The target is the copper binding protein CusF from Alphaproteobacteria.

Target sequence: MLRIATLLIFLATPLAAHEPGIGPNGGMRVDASPYRVELVPSGTVVNVYVTMDDESAVDTLTMTGTAILLIGGKPVRAPLAPTTPGVLSADTGVEIPADVKGAIQITGADGKTVQAKF

Starting minibinder sequence: SEIADDFLINMGVALVQVENMPAKDPRSRRKLERLLREFKRKLRELKREFDRIEEALRRGRIDEREHRRKMERLTRKFERFLREFAPKLERAAQ

Predicted complex (target, then binder):
């Protein structure tokens, strides 16, 4: 039941509560309530900065995630792992364009998954 | 185009979700692995159709309006597949 709804929800792109814009770390930042998520590619590595909507800190050690990035016309998938406080990172093994499009899925400690679209 | 990019991203998202479905025991794991192979075969089929639509636009065989219509139809095909496939995943995960 819940998994069927989850699959269908991802096909219907959620609307952001805030306009996307440049975040404090120089990447595109979007809403994925209750979080704000900033995507920062650097070479083959993507760094994902996560805060609460109110900018308070998030313990990324309790989170899991996956990056799905369009590179070379195909969706490259990479598991995200905590690297520094508030950051989840993945090495995709391929050079990432600065304006990459994609999705970040984050599952918090409560087991709920949210999606940020870039 | 935005609709084409969305299609590819959503295919990737769906694949991640199926790959990460938890199995309660080894029998469920084997069932889910078989279903994952079926899922991947269907995604490859949809990707080939996607590629044909993109090629048709690139070569000028269809215009932007026809491209959008074809991509919308492909998206509905993918959505229908997901709706039909999800119960199989749920049963296998039990």
């Amino acid at each position: 039941m819940l998994r069927i709804a989850t699959l269908l929800i991802f096909l219907a792109t959620p609307l952001a509560a805030h306009e996307p814009g440049i975040g404090p770390n120089g990447g595109m930042r979007v809403d994925a309530s209750p979080y704000r998520v900033e995507l920062v590619p650097s070479g083959t590595v993507v760094n994902v900065y996560v805060t609460m909507d109110d900018e308070s800190a998030v313990d990324t050690l309790t989170m899991t995630g996956t990056a799905i990035l369009l590179i070379g016309g195909k969706p490259v998938r990479a598991p995200l792992a905590p690297t520094t406080p508030g950051v989840l990172s993945a090495d995709t093994g391929v050079e990432i364009p600065a304006d990459v499009k994609g999705a970040i899925q984050i599952t918090g400690a409560d087991g709920k998954t949210v999606q940020a679209k870039f | 185009s935005e609709i084409a990019d969305d299609f590819l991203i959503n295919m990737g998202v769906a694949l991640v979700q199926v790959e990460n479905m938890p199995a309660k025991d080894p029998r469920s794991r084997r069932k889910l692995e078989r279903l994952l192979r079926e899922f991947k075969r269907k995604l490859r089929e949809l990707k080939r159709e996607f590629d044909r639509i993109e090629e048709a636009l690139r070569r000028g065989r269809i215009d932007e309006r026809e491209h959008r219509r074809k991509m919308e139809r492909l998206t509905r095909k993918f959505e229908r597949f997901l709706r039909e496939f999800a119960p199989k995943l749920e049963r296998a995960a039990q």

Every structure described here, and every rise, fall or lack of change in binding, is computed rather than measured.

Say we change the binder's Gln17 to Thr: gain, loss, or no real change in binding? A predicted gain. In the binder's first helix, Gln17 rests against target Leu7 and Phe10. Threonine keeps the Leu7 contact, trades Phe10 for target Leu8 and forms a hydrogen bond with target Gln105. A short side chain with both a methyl and a hydroxyl plausibly suits this partly greasy, partly polar spot. Other contacts change too: binder Asn10 gains hydrogen bonds to target Lys117 and the Leu11 backbone, while binder Asp6 loses its salt bridge to Lys117. This variant becomes the working design.

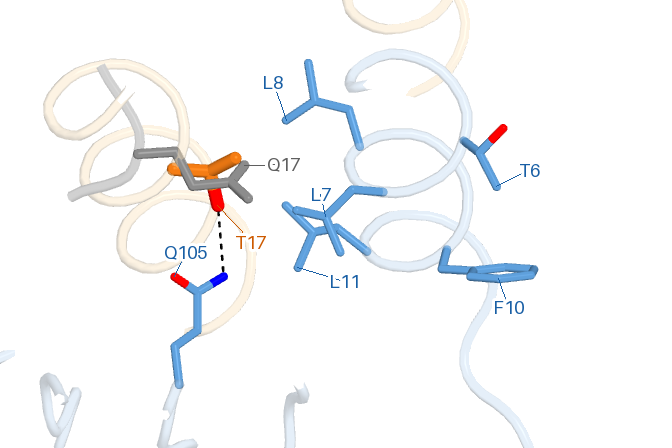
Gln17 to Thr, with the old side chain in gray, the new one in orange, and target residues including Leu7, Leu8, Phe10 and Gln105 in blue. Throughout, dashed lines are the polar contacts of just the one model drawn; the discussion ignores those that don't recur across predictions.

Where does a variant with binder Leu8 to Asn stand relative to the working design? Behind it in predicted binding. This first-helix leucine lies against target Leu70 and Pro75. Asparagine still reaches Leu70 and adds a hydrogen bond to the backbone of target Gly73, but leaves Pro75, and binder Asn10 loses its bond to the target backbone. The new polar contact apparently does not repay the lost hydrophobic one, and leucine stays.

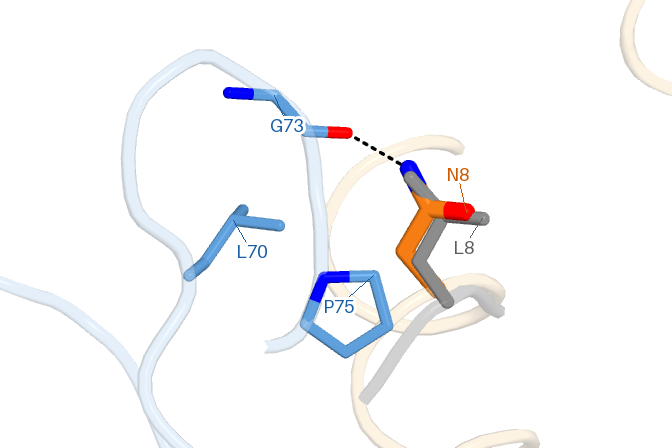
Leu8 to Asn, beside target Leu70, Gly73 and Pro75.

Is it true that changing binder Glu90 to Tyr would leave binding unaffected? No, binding is predicted to drop. From the third helix, Glu90 forms a salt bridge with target Arg3 and hydrogen bonds to the backbone of Ile4 and Ala5, at the start of a target helix. Tyrosine gives these up and only grazes target Leu2. A bulky ring may be awkward at this helix end, though the contacts alone do not establish the cause. The working design keeps Glu90.

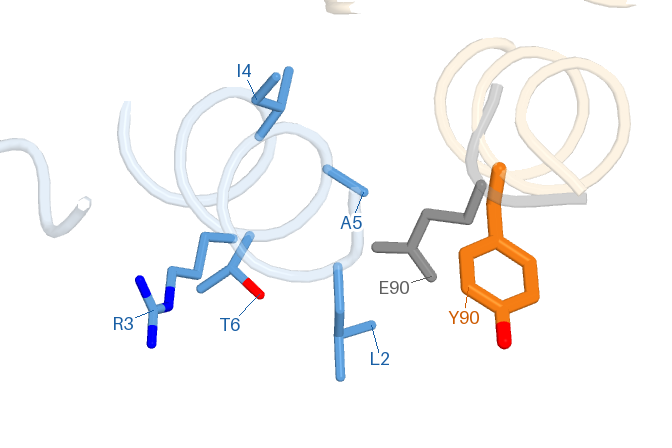
Glu90 to Tyr, with target Leu2, Arg3, Ile4 and Ala5.

What would you expect binder Asp5 to Leu to do to the strength of binding, if anything? It is expected to weaken it greatly. Both side chains touch target Leu70 from the first helix, but only aspartate can form the salt bridge with target Lys101. Since no other contact changes, that missing charge pair is the likely cause. The substitution is dropped.

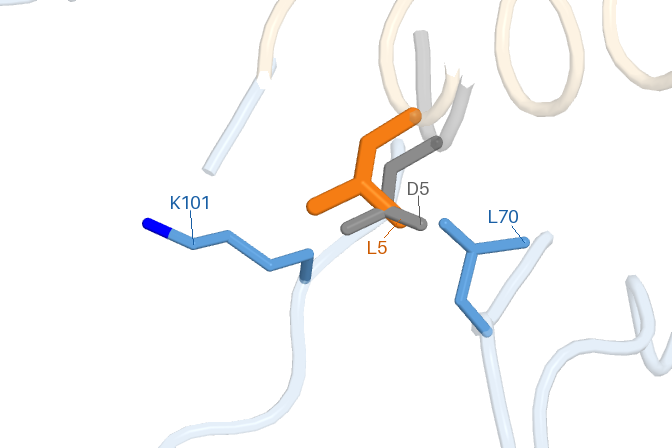
Asp5 to Leu, next to target Leu70 and Lys101.

Suppose we build Gly12 to Ala into the binder: does binding rise, fall or hold steady? It rises, by the prediction. Glycine, in the first helix, only brushes target Ile68, whereas the methyl group of alanine settles against target Pro75. Alanine probably fills a small gap, and it also generally favors a helix more than glycine does. Binder Glu90 loses its packing against target Arg3, but Ala12 joins Thr17 in the working design.

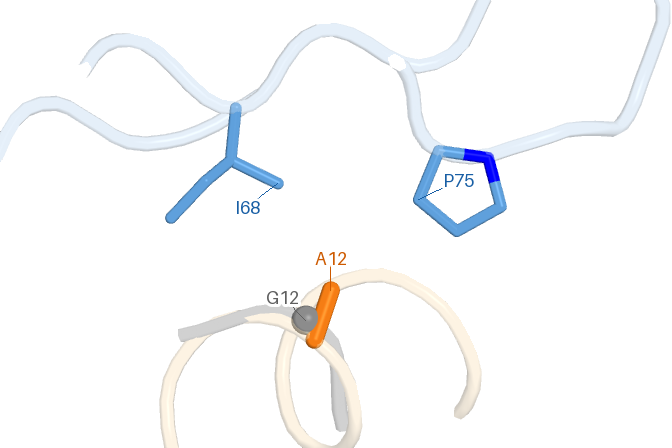
Gly12 to Ala, with target Ile68 and Pro75.

How does a binder carrying both Asn10 to Asp and Val13 to Ala compare with the working design? It is predicted to come out ahead. Asn10 hydrogen bonds to target Lys117 and the backbone of target Leu11, and aspartate replaces these with a salt bridge to Lys117. A turn along the first helix, Val13 touches target Leu11, Ile68 and Gln105, while alanine instead makes a hydrogen bond to Gln105 through its backbone. The charge pair may help, as may a closer approach allowed by the smaller side chain, but this variant cannot separate the two. Both substitutions are carried forward.

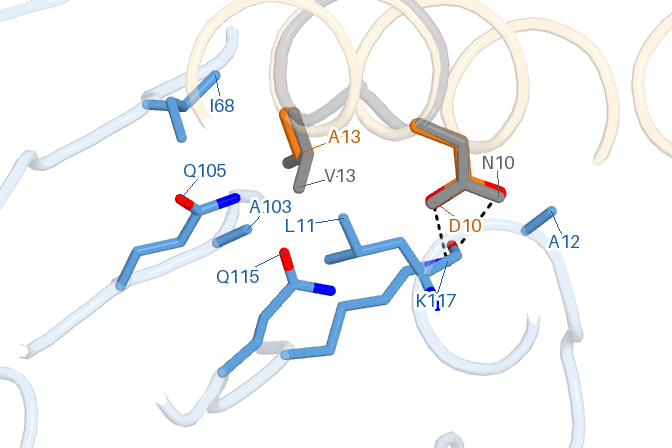
Asn10 to Asp and Val13 to Ala, among target residues including Leu11, Ile68, Gln105 and Lys117.

Would binding be unaffected by changing the binder's Leu8 to Tyr and Ile9 to Phe together? No, predicted binding falls steeply. Binder Leu8 touches target Leu70, and binder Ile9 nestles against target Leu70, Lys101 and Gly102. With both aromatic rings present, the binder cannot be placed reliably on the target, so there are no new contacts to interpret. Crowding is a reasonable guess, but neither substitution can be blamed individually, and neither is kept.

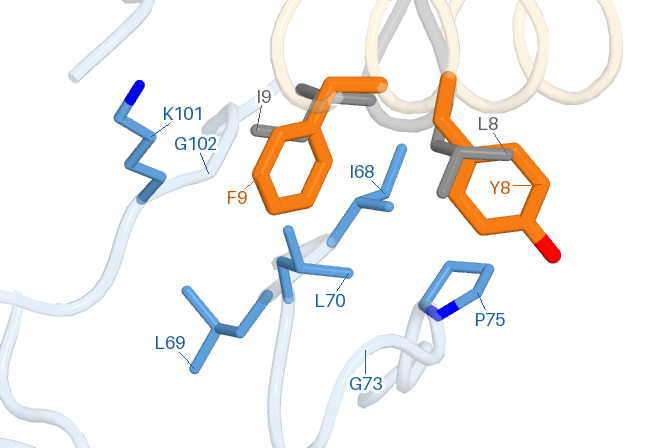
Leu8 to Tyr and Ile9 to Phe, with target residues including Leu70, Pro75, Lys101 and Gly102.

What should we expect from Val16 to Trp combined with Thr17 to His in the binder's first helix? Much weaker modelled binding. Val16 sits on the target's strands, against Thr66, Ile68 and Arg77, and tryptophan loses Ile68. Histidine retains target Leu7 but lacks threonine's contact with target Leu8 and its hydrogen bond to Gln105. The binder also shifts, breaking the bond from its Ala13 backbone to Gln105. One or both larger side chains may prevent a close fit, and the pair is discarded.

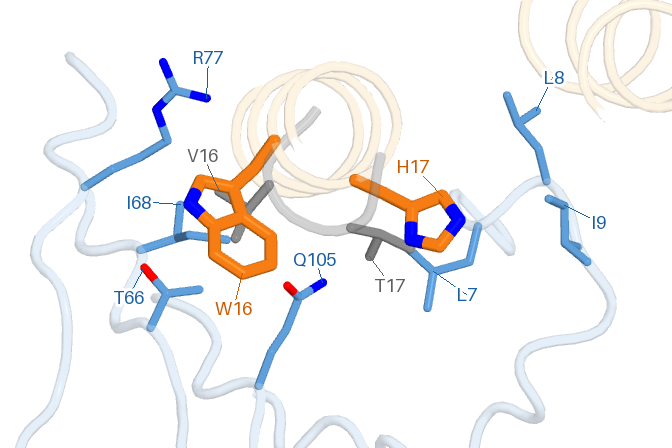
Val16 to Trp and Thr17 to His, near target Leu7, Leu8, Thr66, Ile68, Arg77 and Gln105.

Say we change binder Ile9 to Gln: gain, loss, or no real change? A large predicted loss. Glutamine touches target Ile68, hydrogen bonds to its backbone and stays beside Gly102, but gives up isoleucine's contacts with target Leu70 and Lys101. Its neighbors suffer as well: binder Asp5 loses the salt bridge to Lys101, and binder Leu8 comes off Leu70. This suggests that a branched hydrophobic side chain here seats the whole stretch of helix. Isoleucine remains.

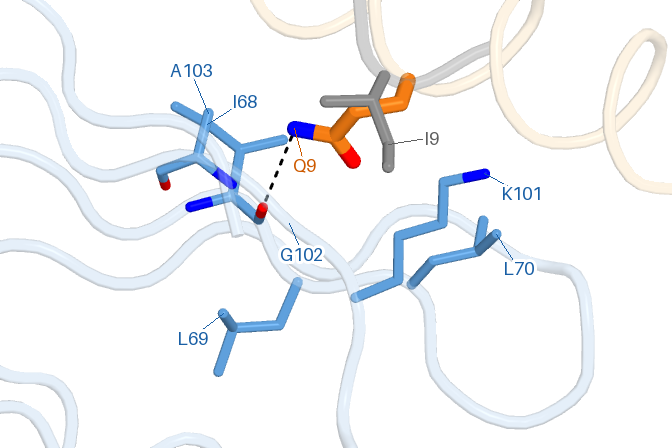
Ile9 to Gln, with target Ile68, Leu70, Lys101 and Gly102.

Where does the binder with Val16 to Leu stand against the working design? About level in predicted binding. Leucine preserves valine's contacts with target Thr66, Ile68 and Arg77 and extends to Gln105, while binder Ala12 picks up target Ile68. There seems to be room for a slightly longer aliphatic side chain, but the added contacts bring no clear benefit, so valine stays.

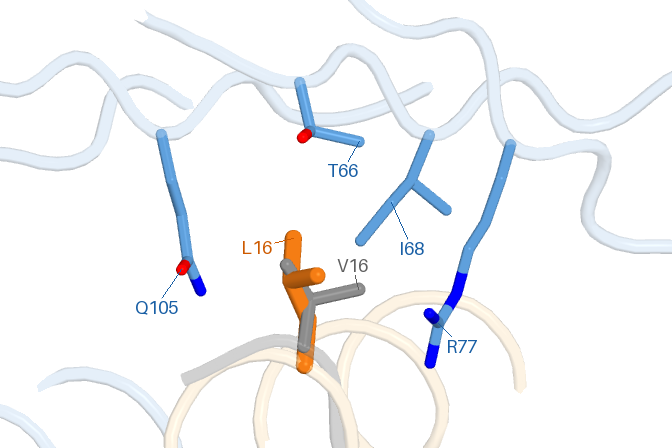
Val16 to Leu, beside target Thr66, Ile68, Arg77 and Gln105.

Is it true that binder Leu82 to Lys would leave binding unaffected? Yes, the prediction is essentially unchanged. In the third helix, Leu82 lies against target Leu8 and Ala12. Lysine instead meets target Phe10 and hydrogen bonds to its backbone. The complex rearranges, bringing binder Ala14, Thr17 and Val18 onto Phe10, while Thr17 leaves target Leu7 and Leu8 and binder Asp6 loses a salt bridge to target Lys117. These gains and losses may roughly cancel. Leu82 is retained.

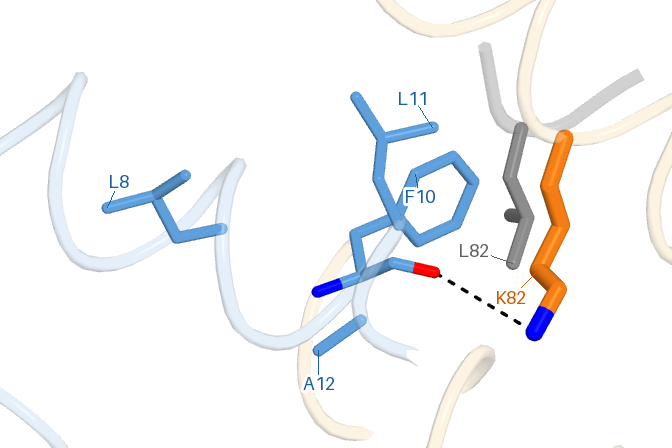
Leu82 to Lys, with target Leu8, Phe10, Leu11 and Ala12.

What, if anything, would binder Pro87 to Leu do to the strength of binding? Next to nothing, as computed. Neither residue makes a consistent contact with the target from this third-helix position. Removing a proline can steady a helix, but any such effect does not show in the outcome, and the substitution is not adopted.

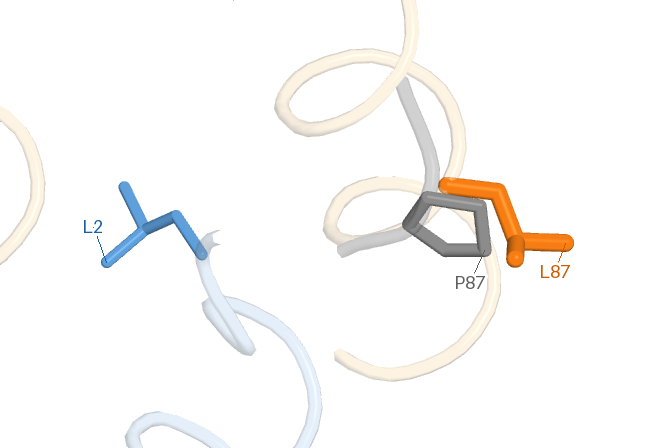
Pro87 to Leu, shown with target Leu2.

Suppose we put Val16 to Tyr into the binder: is binding stronger, weaker or much the same? Far weaker, by the prediction. Tyrosine touches target Thr66 and Arg77 but loses valine's contact with Ile68, just as tryptophan does. A new contact between binder Val18 and target Leu8 does not make up the difference. Since leucine keeps Ile68 and is tolerated, the site appears to suit aliphatic side chains better than large rings. The working design keeps Val16.

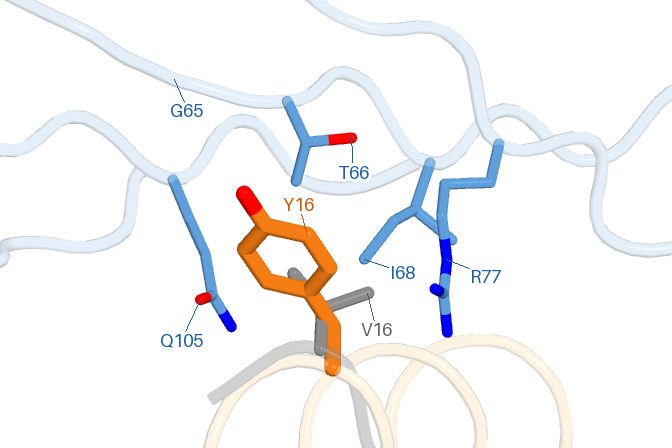
Val16 to Tyr, among target Thr66, Ile68, Arg77 and Gln105.

How does a variant with binder Glu90 to Leu rank beside the working design? Roughly even in computed binding. Glutamate touches target Leu2 and Ile4 and bonds to the backbone of Ile4 and Ala5, whereas leucine finds no lasting partner. The binder moves, and its Thr17, Met21 and Glu79 lose contact with target Leu8, Ile4 and Ala12, respectively. The contacts do not explain why this costs so little. The result does suggest that the setback with tyrosine involves more than losing glutamate's bonds. Glu90 stays.

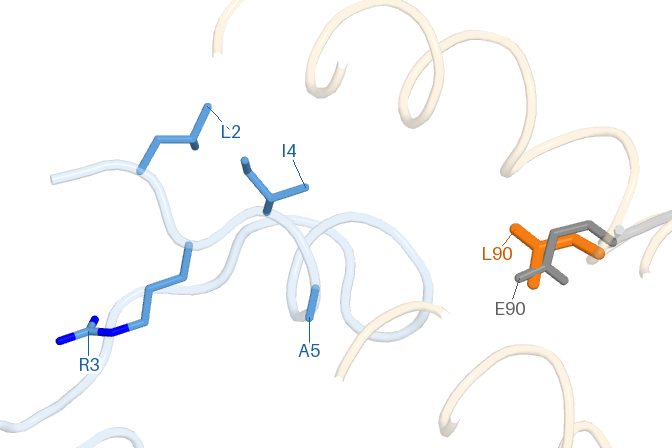
Glu90 to Leu, with target Leu2, Arg3, Ile4 and Ala5.

Would changing binder Asp10 to Lys leave binding as it is? No, it is predicted to drop sharply. Aspartate pairs with target Lys117, while lysine holds no stable contact with the target. Reversing the charge removes the salt bridge and probably adds repulsion between the two lysines. Aspartate is kept.

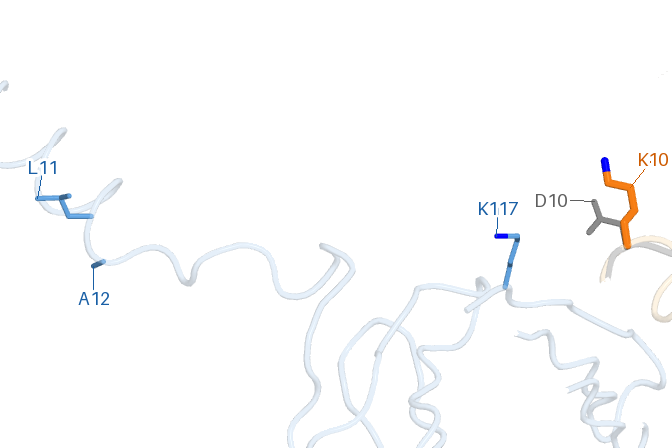
Asp10 to Lys, near target Leu11, Ala12 and Lys117.

What would you expect from making Val16 to Leu and Glu90 to Leu in the same binder? No real change in predicted binding. Leu16 again adds target Gln105 to valine's contacts, and Leu90 again lets go of the start of the target helix. The binder repositions, and the losses include the salt bridge from its Asp6 to target Lys117. Substitutions that are neutral separately are also neutral together here, and neither is carried forward.

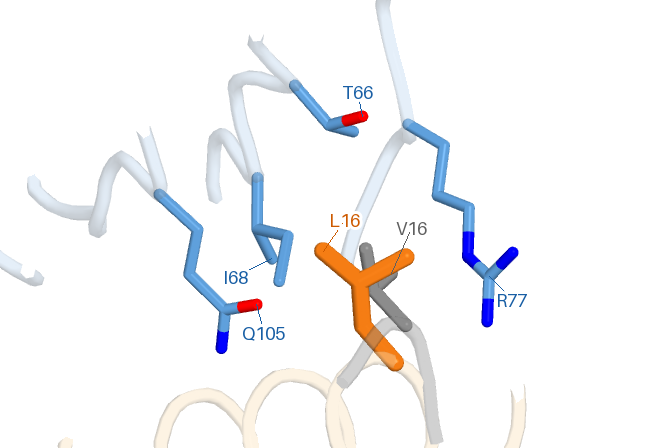
Val16 to Leu, with target Thr66, Ile68, Arg77 and Gln105.

The best design overall is the working design carrying Asn10 to Asp, Gly12 to Ala, Val13 to Ala and Gln17 to Thr. It is predicted to bind far better than the starting sequence, and its interface is modelled with confidence.

Final sequence: SEIADDFLIDMAAALVTVENMPAKDPRSRRKLERLLREFKRKLRELKREFDRIEEALRRGRIDEREHRRKMERLTRKFERFLREFAPKLERAAQ

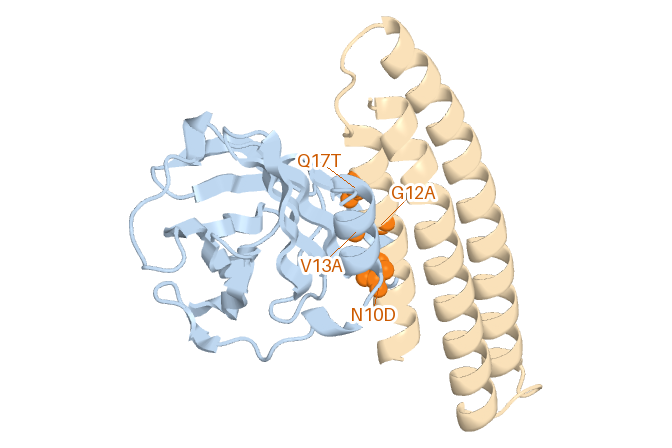
The whole final complex, with the target in pale blue, the binder in pale orange and the side chains that differ from the start as orange spheres.

Against this target, the predictions favor a binder whose first helix lies closely along the target's strands and offers acidic side chains to their lysines. Binder Asp5 pairs with target Lys101 and binder Asp10 with target Lys117. Leucine in place of the first, or lysine in place of the second, carries a heavy predicted cost.

The hydrophobic positions favor aliphatic side chains: binder Leu8 and Ile9 around target Leu70, and valine or leucine at binder position 16 against target Thr66, Ile68 and Arg77. Small residues complete this face, with binder Ala12 against target Pro75, and binder Thr17 and the Ala13 backbone hydrogen bonding to target Gln105, although Ala13 is only tested alongside Asp10. The binder's third helix meets the target's N-terminal helix and appears more forgiving, accepting lysine at 82 or leucine at 87 or 90 without predicted benefit.

The predictions argue against polar amides at binder positions 8 and 9, even when they add a hydrogen bond, and against tyrosine at 16 or 90. They also disfavor pairs of bulky rings at 8 and 9 or at 16 and 17.